# Side-chain changes in a minibinder against a bacterial DUF4304 domain-containing protein

Target sequence: MKHEPSSDLLQFLRSKNILPNGYFSLEEPDGTYTFYSVSRSGVLYTLNLEPAALSADDVWEKLDRIQKISREVFEQAQESLWDARRLARGLPTSRELKPVAEQFYKDYTQHYAEGLWKTAARYDEETIRHILNIVCSNLQGGGKNQQAAWDRMFRDLVQAKVFRTQRDI

Starting minibinder: MSEEDKRKLAALYSEIDRLSDKPKESVSDEEVARLRALIEAAEAIDSEEALSRARNARKYIYSVDMER

In silico complex, binder last:
């Protein structure tokens, strides 16, 4: 499936100073907003970071409803969407997990095994992965160090007996 | 969902995780395309689970596309 926006749409976005690496909102007919990111390659991304398939005709009819937004506004909308989904499933939000992630990292660096096992026992694997994402987003040294740290922490948690039993179901 | 579907998803997510663990500087365009295809295959089996389970991999692809 082709996910590239038309050259006319890309020219319009450039005229609004949205490219490259730009962000915008689109006001829908019902008054709600859809948020997009535009990459250097010209691909539109939704808040789920999936390529968007926008018709040029649909967007041209709505040009007055396109508004440039900041990266911070896009990212805040993205986290709000994810937190709403977590709440709907009864899962902890990012806000609730920030202090959990801080305590987990202290426990991990201090080799406090009981603290690690309590975290692994309290949360499901999806939430554990989210906790590790929060921890690693705060680490210095860039993405390579972050990924290596993520992998090591996850492996250590999987090797903990409590976390291992959750994977057999 | 069938047990066969669960096994397929586990294999898909294992490979998704492996590819998205590579340093972004060293990942090839072919590997990124493969990662997208794996995510699409997981979505075809269980789109709701893939929304959350493949989020990190979608962030990885997005980051590569935004930087290149």
């Amino acid at each position: 499936m082709k996910h590239e926006p038309s050259s006319d749409l890309l020219q319009f976005l450039r005229s609004k100073n949205i490219l490259p690496n730009g962000y915008f909102s689109l006001e829908e007919p019902d008054g709600t907003y859809t948020f997009y990111s535009v990459s250097r390659s010209g691909v539109l991304y939704t808040l789920n970071l999936e390529p968007a398939a926008l018709s040029a005709d649909d967007v041209w009819e709505k040009l007055d409803r396109i508004q440039k937004i900041s990266r911070e506004v896009f990212e805040q909308a993205q986290e709000s969407l994810w937190d709403a989904r977590r709440l709907a499933r009864g899962l902890p939000t990012s806000r609730e997990l920030k202090p959990v992630a801080e305590q987990f990292y202290k426990d991990y660096t201090q080799h406090y095994a009981e603290g690690l096992w309590k975290t692994a026992a309290r949360y499901d694997e999806e939430t554990i992965r989210h906790i590790l994402n929060i921890v690693c987003s705060n680490l210095q040294g860039g993405g390579k160090n972050q990924q290596a740290a993520w992998d090591r922490m996850f492996r250590d948690l999987v090797q903990a007996k409590v976390f291992r039993t959750q994977r057999d179901i | 969902m069938s047990e066969e579907d669960k096994r397929k998803l586990a294999a898909l997510y294992s490979e998704i995780d492996r590819l998205s663990d590579k340093p972004k500087e060293s990942v090839s365009d072919e590997e990124v395309a493969r990662l997208r295809a794996l995510i699409e295959a997981a979505e075809a089996i269980d789109s709701e689970e893939a929304l959350s389970r493949a989020r990190n991999a979608r962030k990885y692809i997005y980051s590569v596309d935004m930087e290149r």

All structures and binding effects described here were estimated by computation, and experiments would be needed to confirm them.

## L51A

Binder L51, on helix 3, rested against target R85 and was shortened to alanine. The variant came out behind the starting design in the prediction. It could not be placed reliably on the target, perhaps because alanine was too short to cover the hydrocarbon stem of R85.

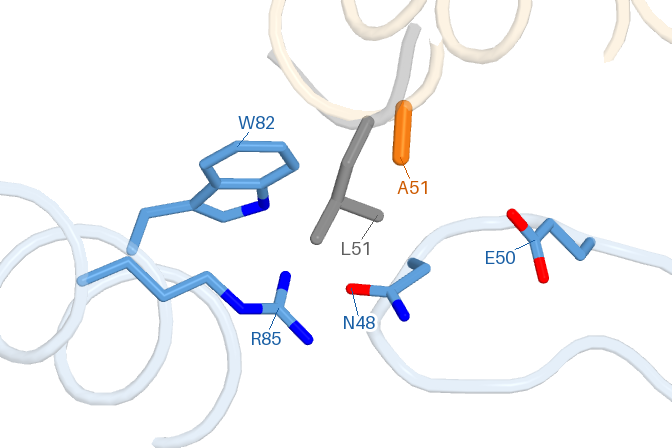
L51A laid onto the earlier pose, with the old side chain in gray, the new one in orange and target N48, E50, W82 and R85 in blue. In every panel, a dashed line is a polar contact in that particular model; a bond that most other predictions lack is treated as absent in the text.

## M66R

Arginine replaced binder M66, which lay against target N21 and S39 near the end of helix 3. The prediction put this variant behind the start. No dependable binding mode emerged to explain why.

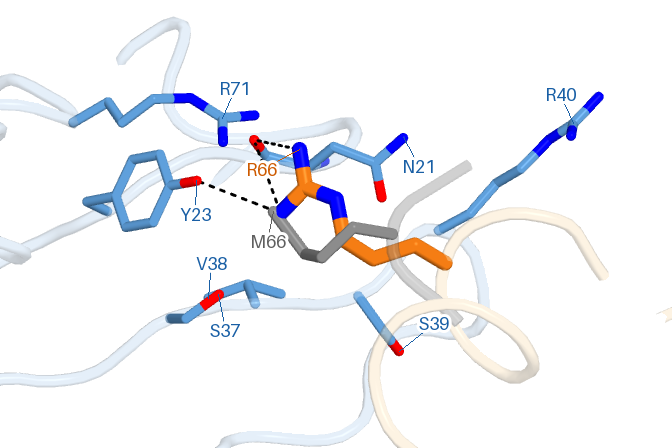
M66R near target N21, Y23, S37, S39 and R40.

## R36F

On helix 2, binder R36 only grazed target Y45 and was changed to phenylalanine. This variant fell far behind in the prediction, and its placement was uncertain. So faint a contact did not account for so large a setback.

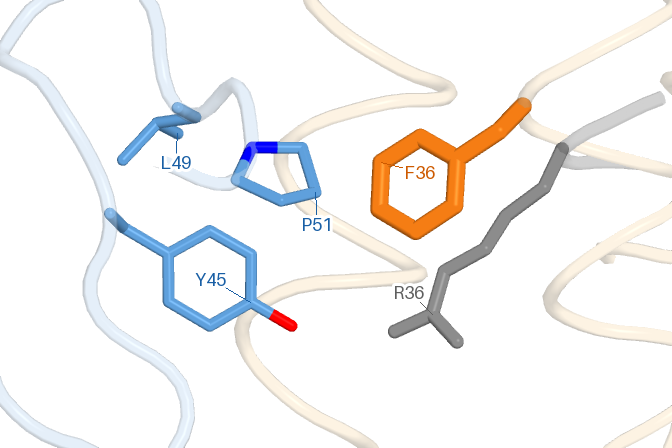
R36F beside target Y45, L49 and P51.

## L51V and R58L

Binder L51, against target R85, became valine, and binder R58 became leucine. From helix 3, R58 had hydrogen-bonded to the target's N48 backbone and leaned on its E50. The pair came out far behind in the prediction, without a settled arrangement. A leucine side chain cannot supply that bond, a plausible cost, although the changes were not separated.

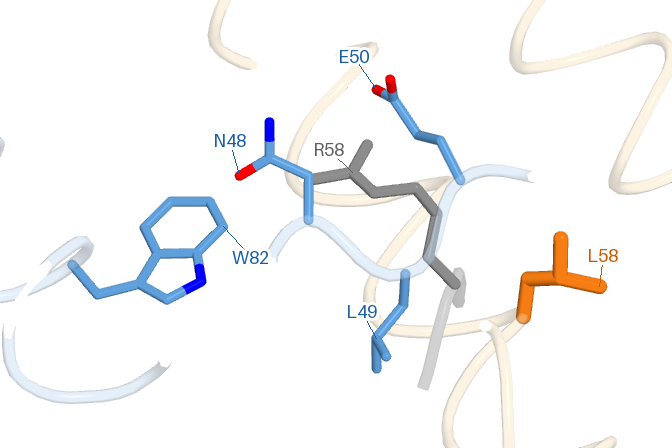
R58L laid onto the earlier pose, near target N48, L49, E50 and W82.

## R36L and N56H

Leucine replaced binder R36 and histidine replaced binder N56 on helix 3, residues that had merely brushed target Y45 and N133, respectively. In the prediction, the variant finished behind the start. The complex was too uncertain to implicate either change.

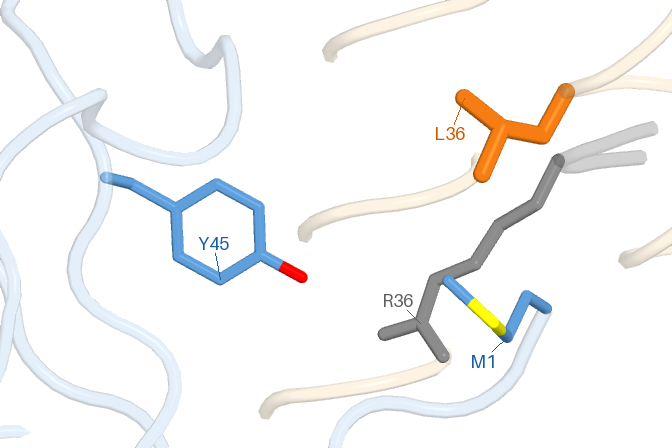
R36L with target M1 and Y45.

## L51Y and K59M

Binder L51, next to target R85, became tyrosine, while binder K59, lying against target L49 from the same helix, became methionine. Together they came out behind in the prediction. No clear docking geometry was found; the ring may have fitted poorly, or the lysine's charge may have mattered.

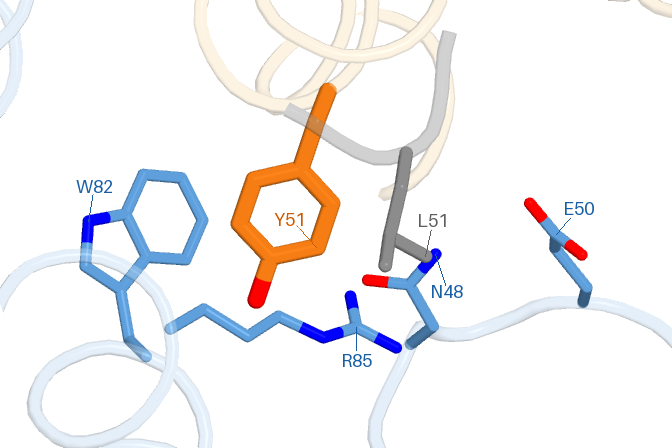
L51Y among target N48, E50, W82 and R85.

## P23K

Binder P23, a loop residue with no lasting target contact, was changed to lysine. The prediction left this variant behind the start, with its position unresolved. Removing proline may have loosened the loop between helices 1 and 2.

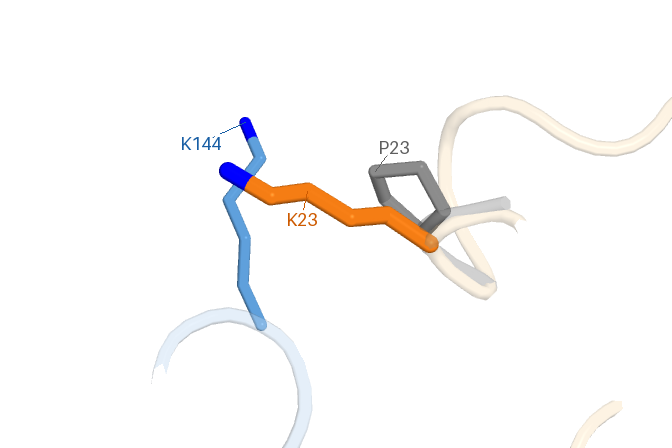
P23K laid onto the earlier pose, near target K144.

## R58I and R68Y

Isoleucine replaced binder R58, the partner of target N48 and E50, and tyrosine replaced the binder's terminal R68, which skimmed target R40. The variant landed far behind in the prediction and had no trustworthy placement. As with R58L, loss of the hydrogen bond to the target backbone was a possible cause, confounded by a second change.

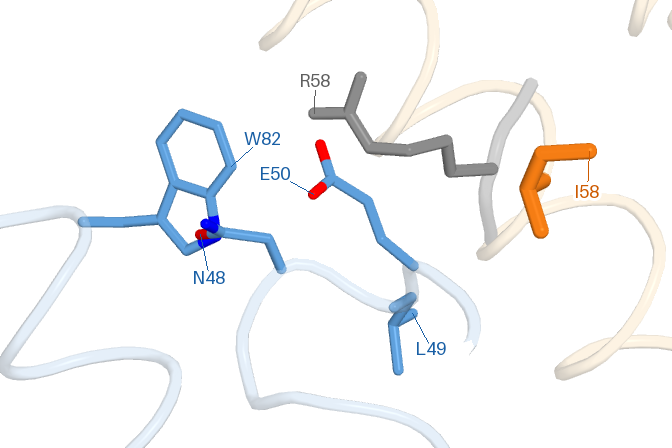
R58I laid onto the earlier pose, near target N48, L49, E50 and W82.

## Y13W

Binder Y13, on helix 1, made no persistent contact with the target and was enlarged to tryptophan. It came out behind in the prediction, so the starting design remained the current lead. The modelled complex was unreliable, and the contacts offered no explanation.

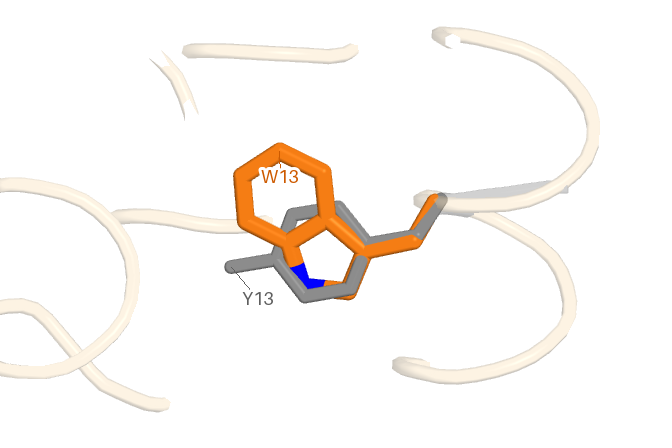
Y13W laid onto the earlier pose, with no target residue close enough to draw.

## R55F

Phenylalanine replaced binder R55, which lay on helix 3 against target W82 and near the similarly charged target R86. The variant came out ahead in the prediction and became the current lead. F55 kept the contact with W82 and also reached target L49 and Q78. A neutral aromatic ring probably suited this largely nonpolar patch while relieving repulsion from R86.

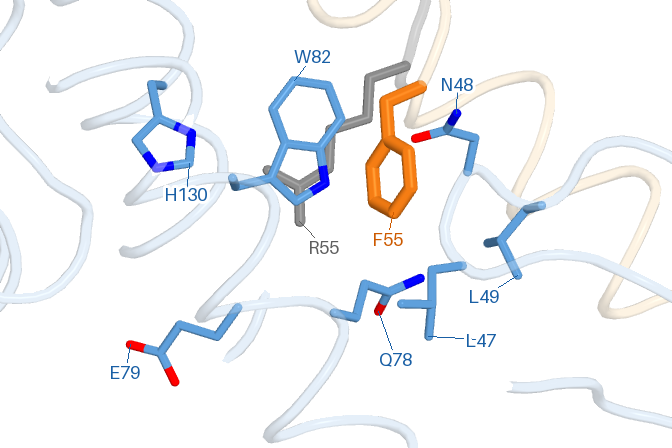
R55F among target L49, Q78, W82 and neighbouring residues.

## L51A alongside F55

In the new lead, binder L51 touched both W82 and R85 of the target, and it was again cut back to alanine. The prediction placed the variant far behind the current lead. No reliable complex formed, which suggested that leucine's bulk was still needed beside F55.

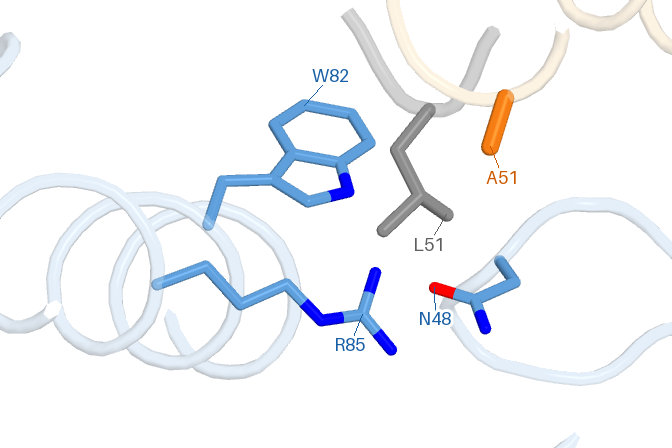
L51A near target N48, W82 and R85.

## M66R alongside F55

Binder M66, still against target N21 and S39, was again changed to arginine. This time the variant came out ahead in the prediction, and R66 was carried forward with F55. Arginine retained both contacts and hydrogen-bonded to target Y23, S37 and the N21 backbone, while its own backbone bonded to target N21 and R40. Its several hydrogen-bond donors appeared to suit this polar strand surface. Since the same change had lost earlier, F55 may have anchored the helix well enough for these bonds to form.

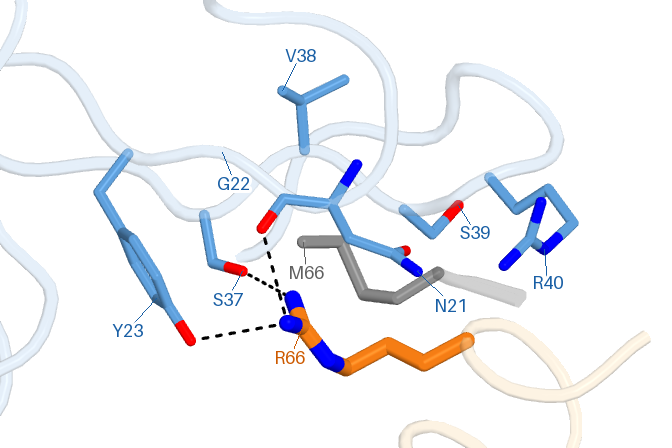
M66R with target N21, Y23, S37, S39 and R40.

## E25Q

Binder E25, a loop residue without a regular target partner, was neutralised to glutamine. The variant dropped far behind the current lead in the prediction. Q25 found no partner either, and binder R36 lost its contact with target P51. The negative charge may have helped indirectly, but local contacts did not explain the size of the effect.

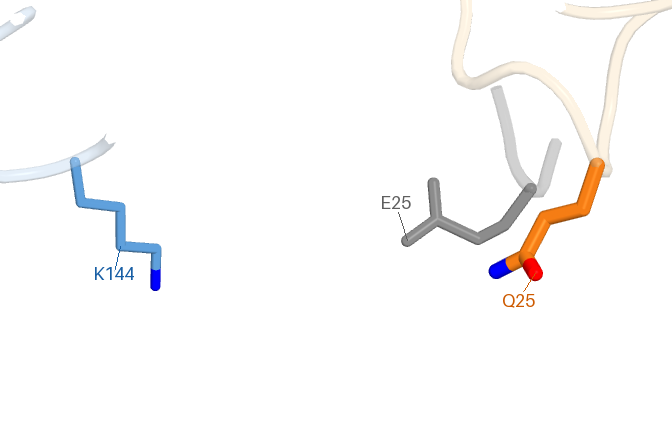
E25Q near target K144.

## D65W

Tryptophan replaced binder D65, which sat on helix 3 against target S39 and Y45 and hydrogen-bonded to both and to target S41. This change came out far behind in the prediction, leaving the binder without a credible placement. A bulky indole probably could not stand in for a small carboxylate accepting bonds from clustered hydroxyls.

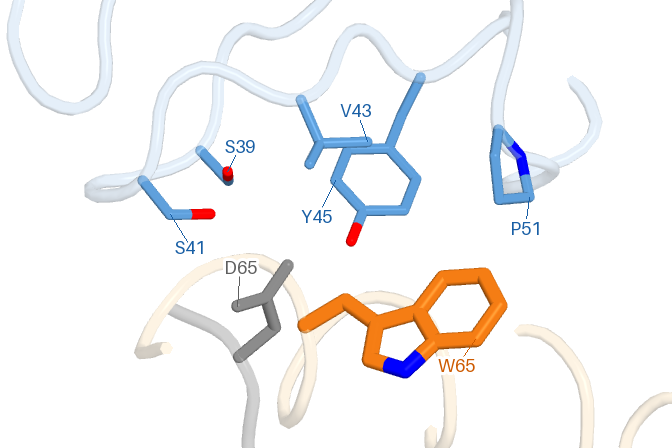
D65W beside target S39, S41, V43 and Y45.

## K24E and R53Y

Binder K24, a loop residue with no stable target contact, became glutamate, and binder R53, on helix 3 near the positive target R129, became tyrosine. The prediction put the pair far behind the current lead. Neither new residue engaged the target, and the binder shifted. Its D46 backbone bonded to target R89 and its E48 formed a salt bridge with target R86, but binder R36 and L51 left target P51 and R85, and binder R58 lost its bond to target N48. The new contacts apparently did not repay those losses.

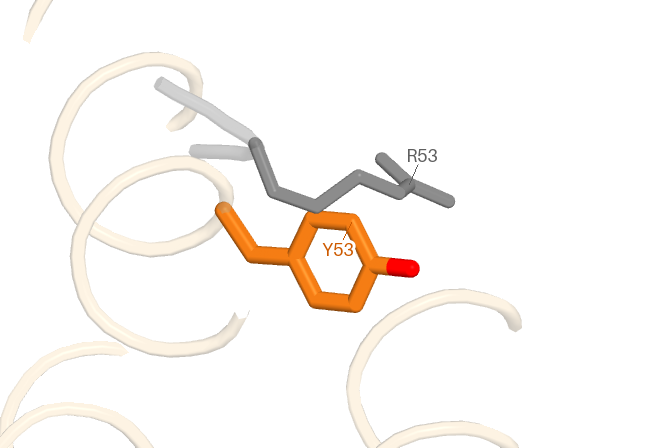
R53Y with the old binder laid onto the new pose and no target residue close enough to draw.

## R53L

Binder R53, near target R129, was next changed alone, to leucine. The variant came out behind in the prediction. L53 had no consistent partner, and the binder again moved, linking its D46 to target R89 and its E48 to target R86 and E126. Binder L51 left target R85, while binder R58 and R66 lost their bonds to target N48 and S37, respectively. Both replacements of R53 thus accompanied a shift, suggesting that arginine helped maintain the orientation despite the nearby like charge.

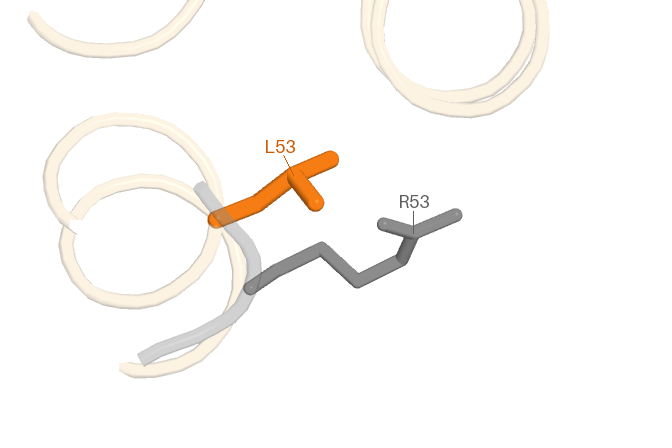
R53L with the old binder laid onto the new pose and no target residue within drawing range.

## D17E and K24Y

Binder D17 on helix 1 became glutamate and binder K24 in the loop became tyrosine; neither had held a target contact. The variant came out ahead in the prediction and became the current lead. E17 formed a salt bridge with target R155, whereas Y24 only brushed target K144. Glutamate's extra methylene plausibly brought the charge within reach, although neither change was tested alone.

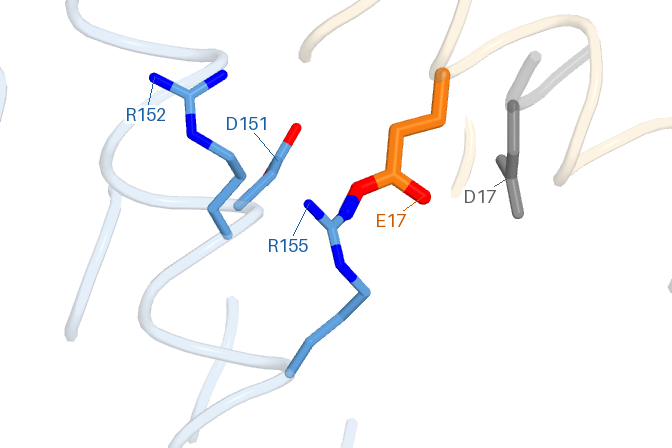
D17E near target D151, R152 and R155.

## The design carrying D17E, K24Y, R55F and M66R

The best design overall combined these four changes and came out far ahead of the start in the prediction, with a confidently modelled interface.

Final sequence: MSEEDKRKLAALYSEIERLSDKPYESVSDEEVARLRALIEAAEAIDSEEALSRAFNARKYIYSVDRER

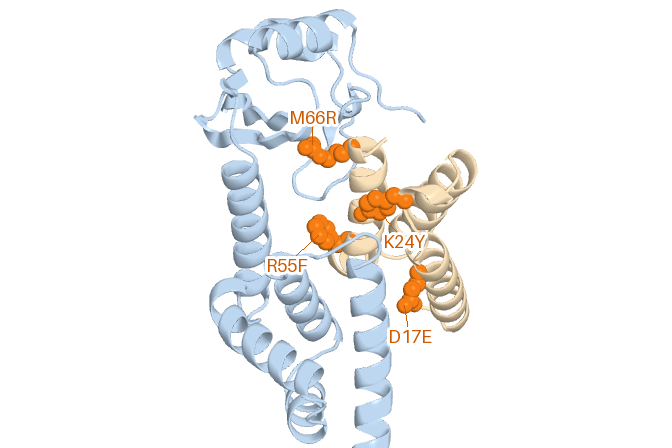
The whole final complex, with the target in pale blue, the binder in pale orange and side chains that differ from the start as orange spheres.

The predictions favored an interface carried by binder helix 3. One end called for nonpolar side chains: leucine at 51 against target R85, and phenylalanine at 55 against target L49 and W82. In the middle, binder R58 bonded to the target's N48 backbone and paired with its E50, while binder K59 and Y62 covered target L49, with Y62 also bonding to target S37. The other end called for polar groups: aspartate at 65 for target S39, S41 and Y45 and, once F55 was present, arginine at 66 for target N21, Y23 and S37. Salt bridges from binder R36 to target E50 and from binder E17, introduced together with Y24, to target R155 extended the interface.

The predictions disfavored shrinking binder L51, putting a large ring at 65, and variants with hydrophobic replacements for binder R36, R53 or R58. They also disfavored Y13W, P23K and E25Q, so binder positions without steady target contacts were not necessarily free to change.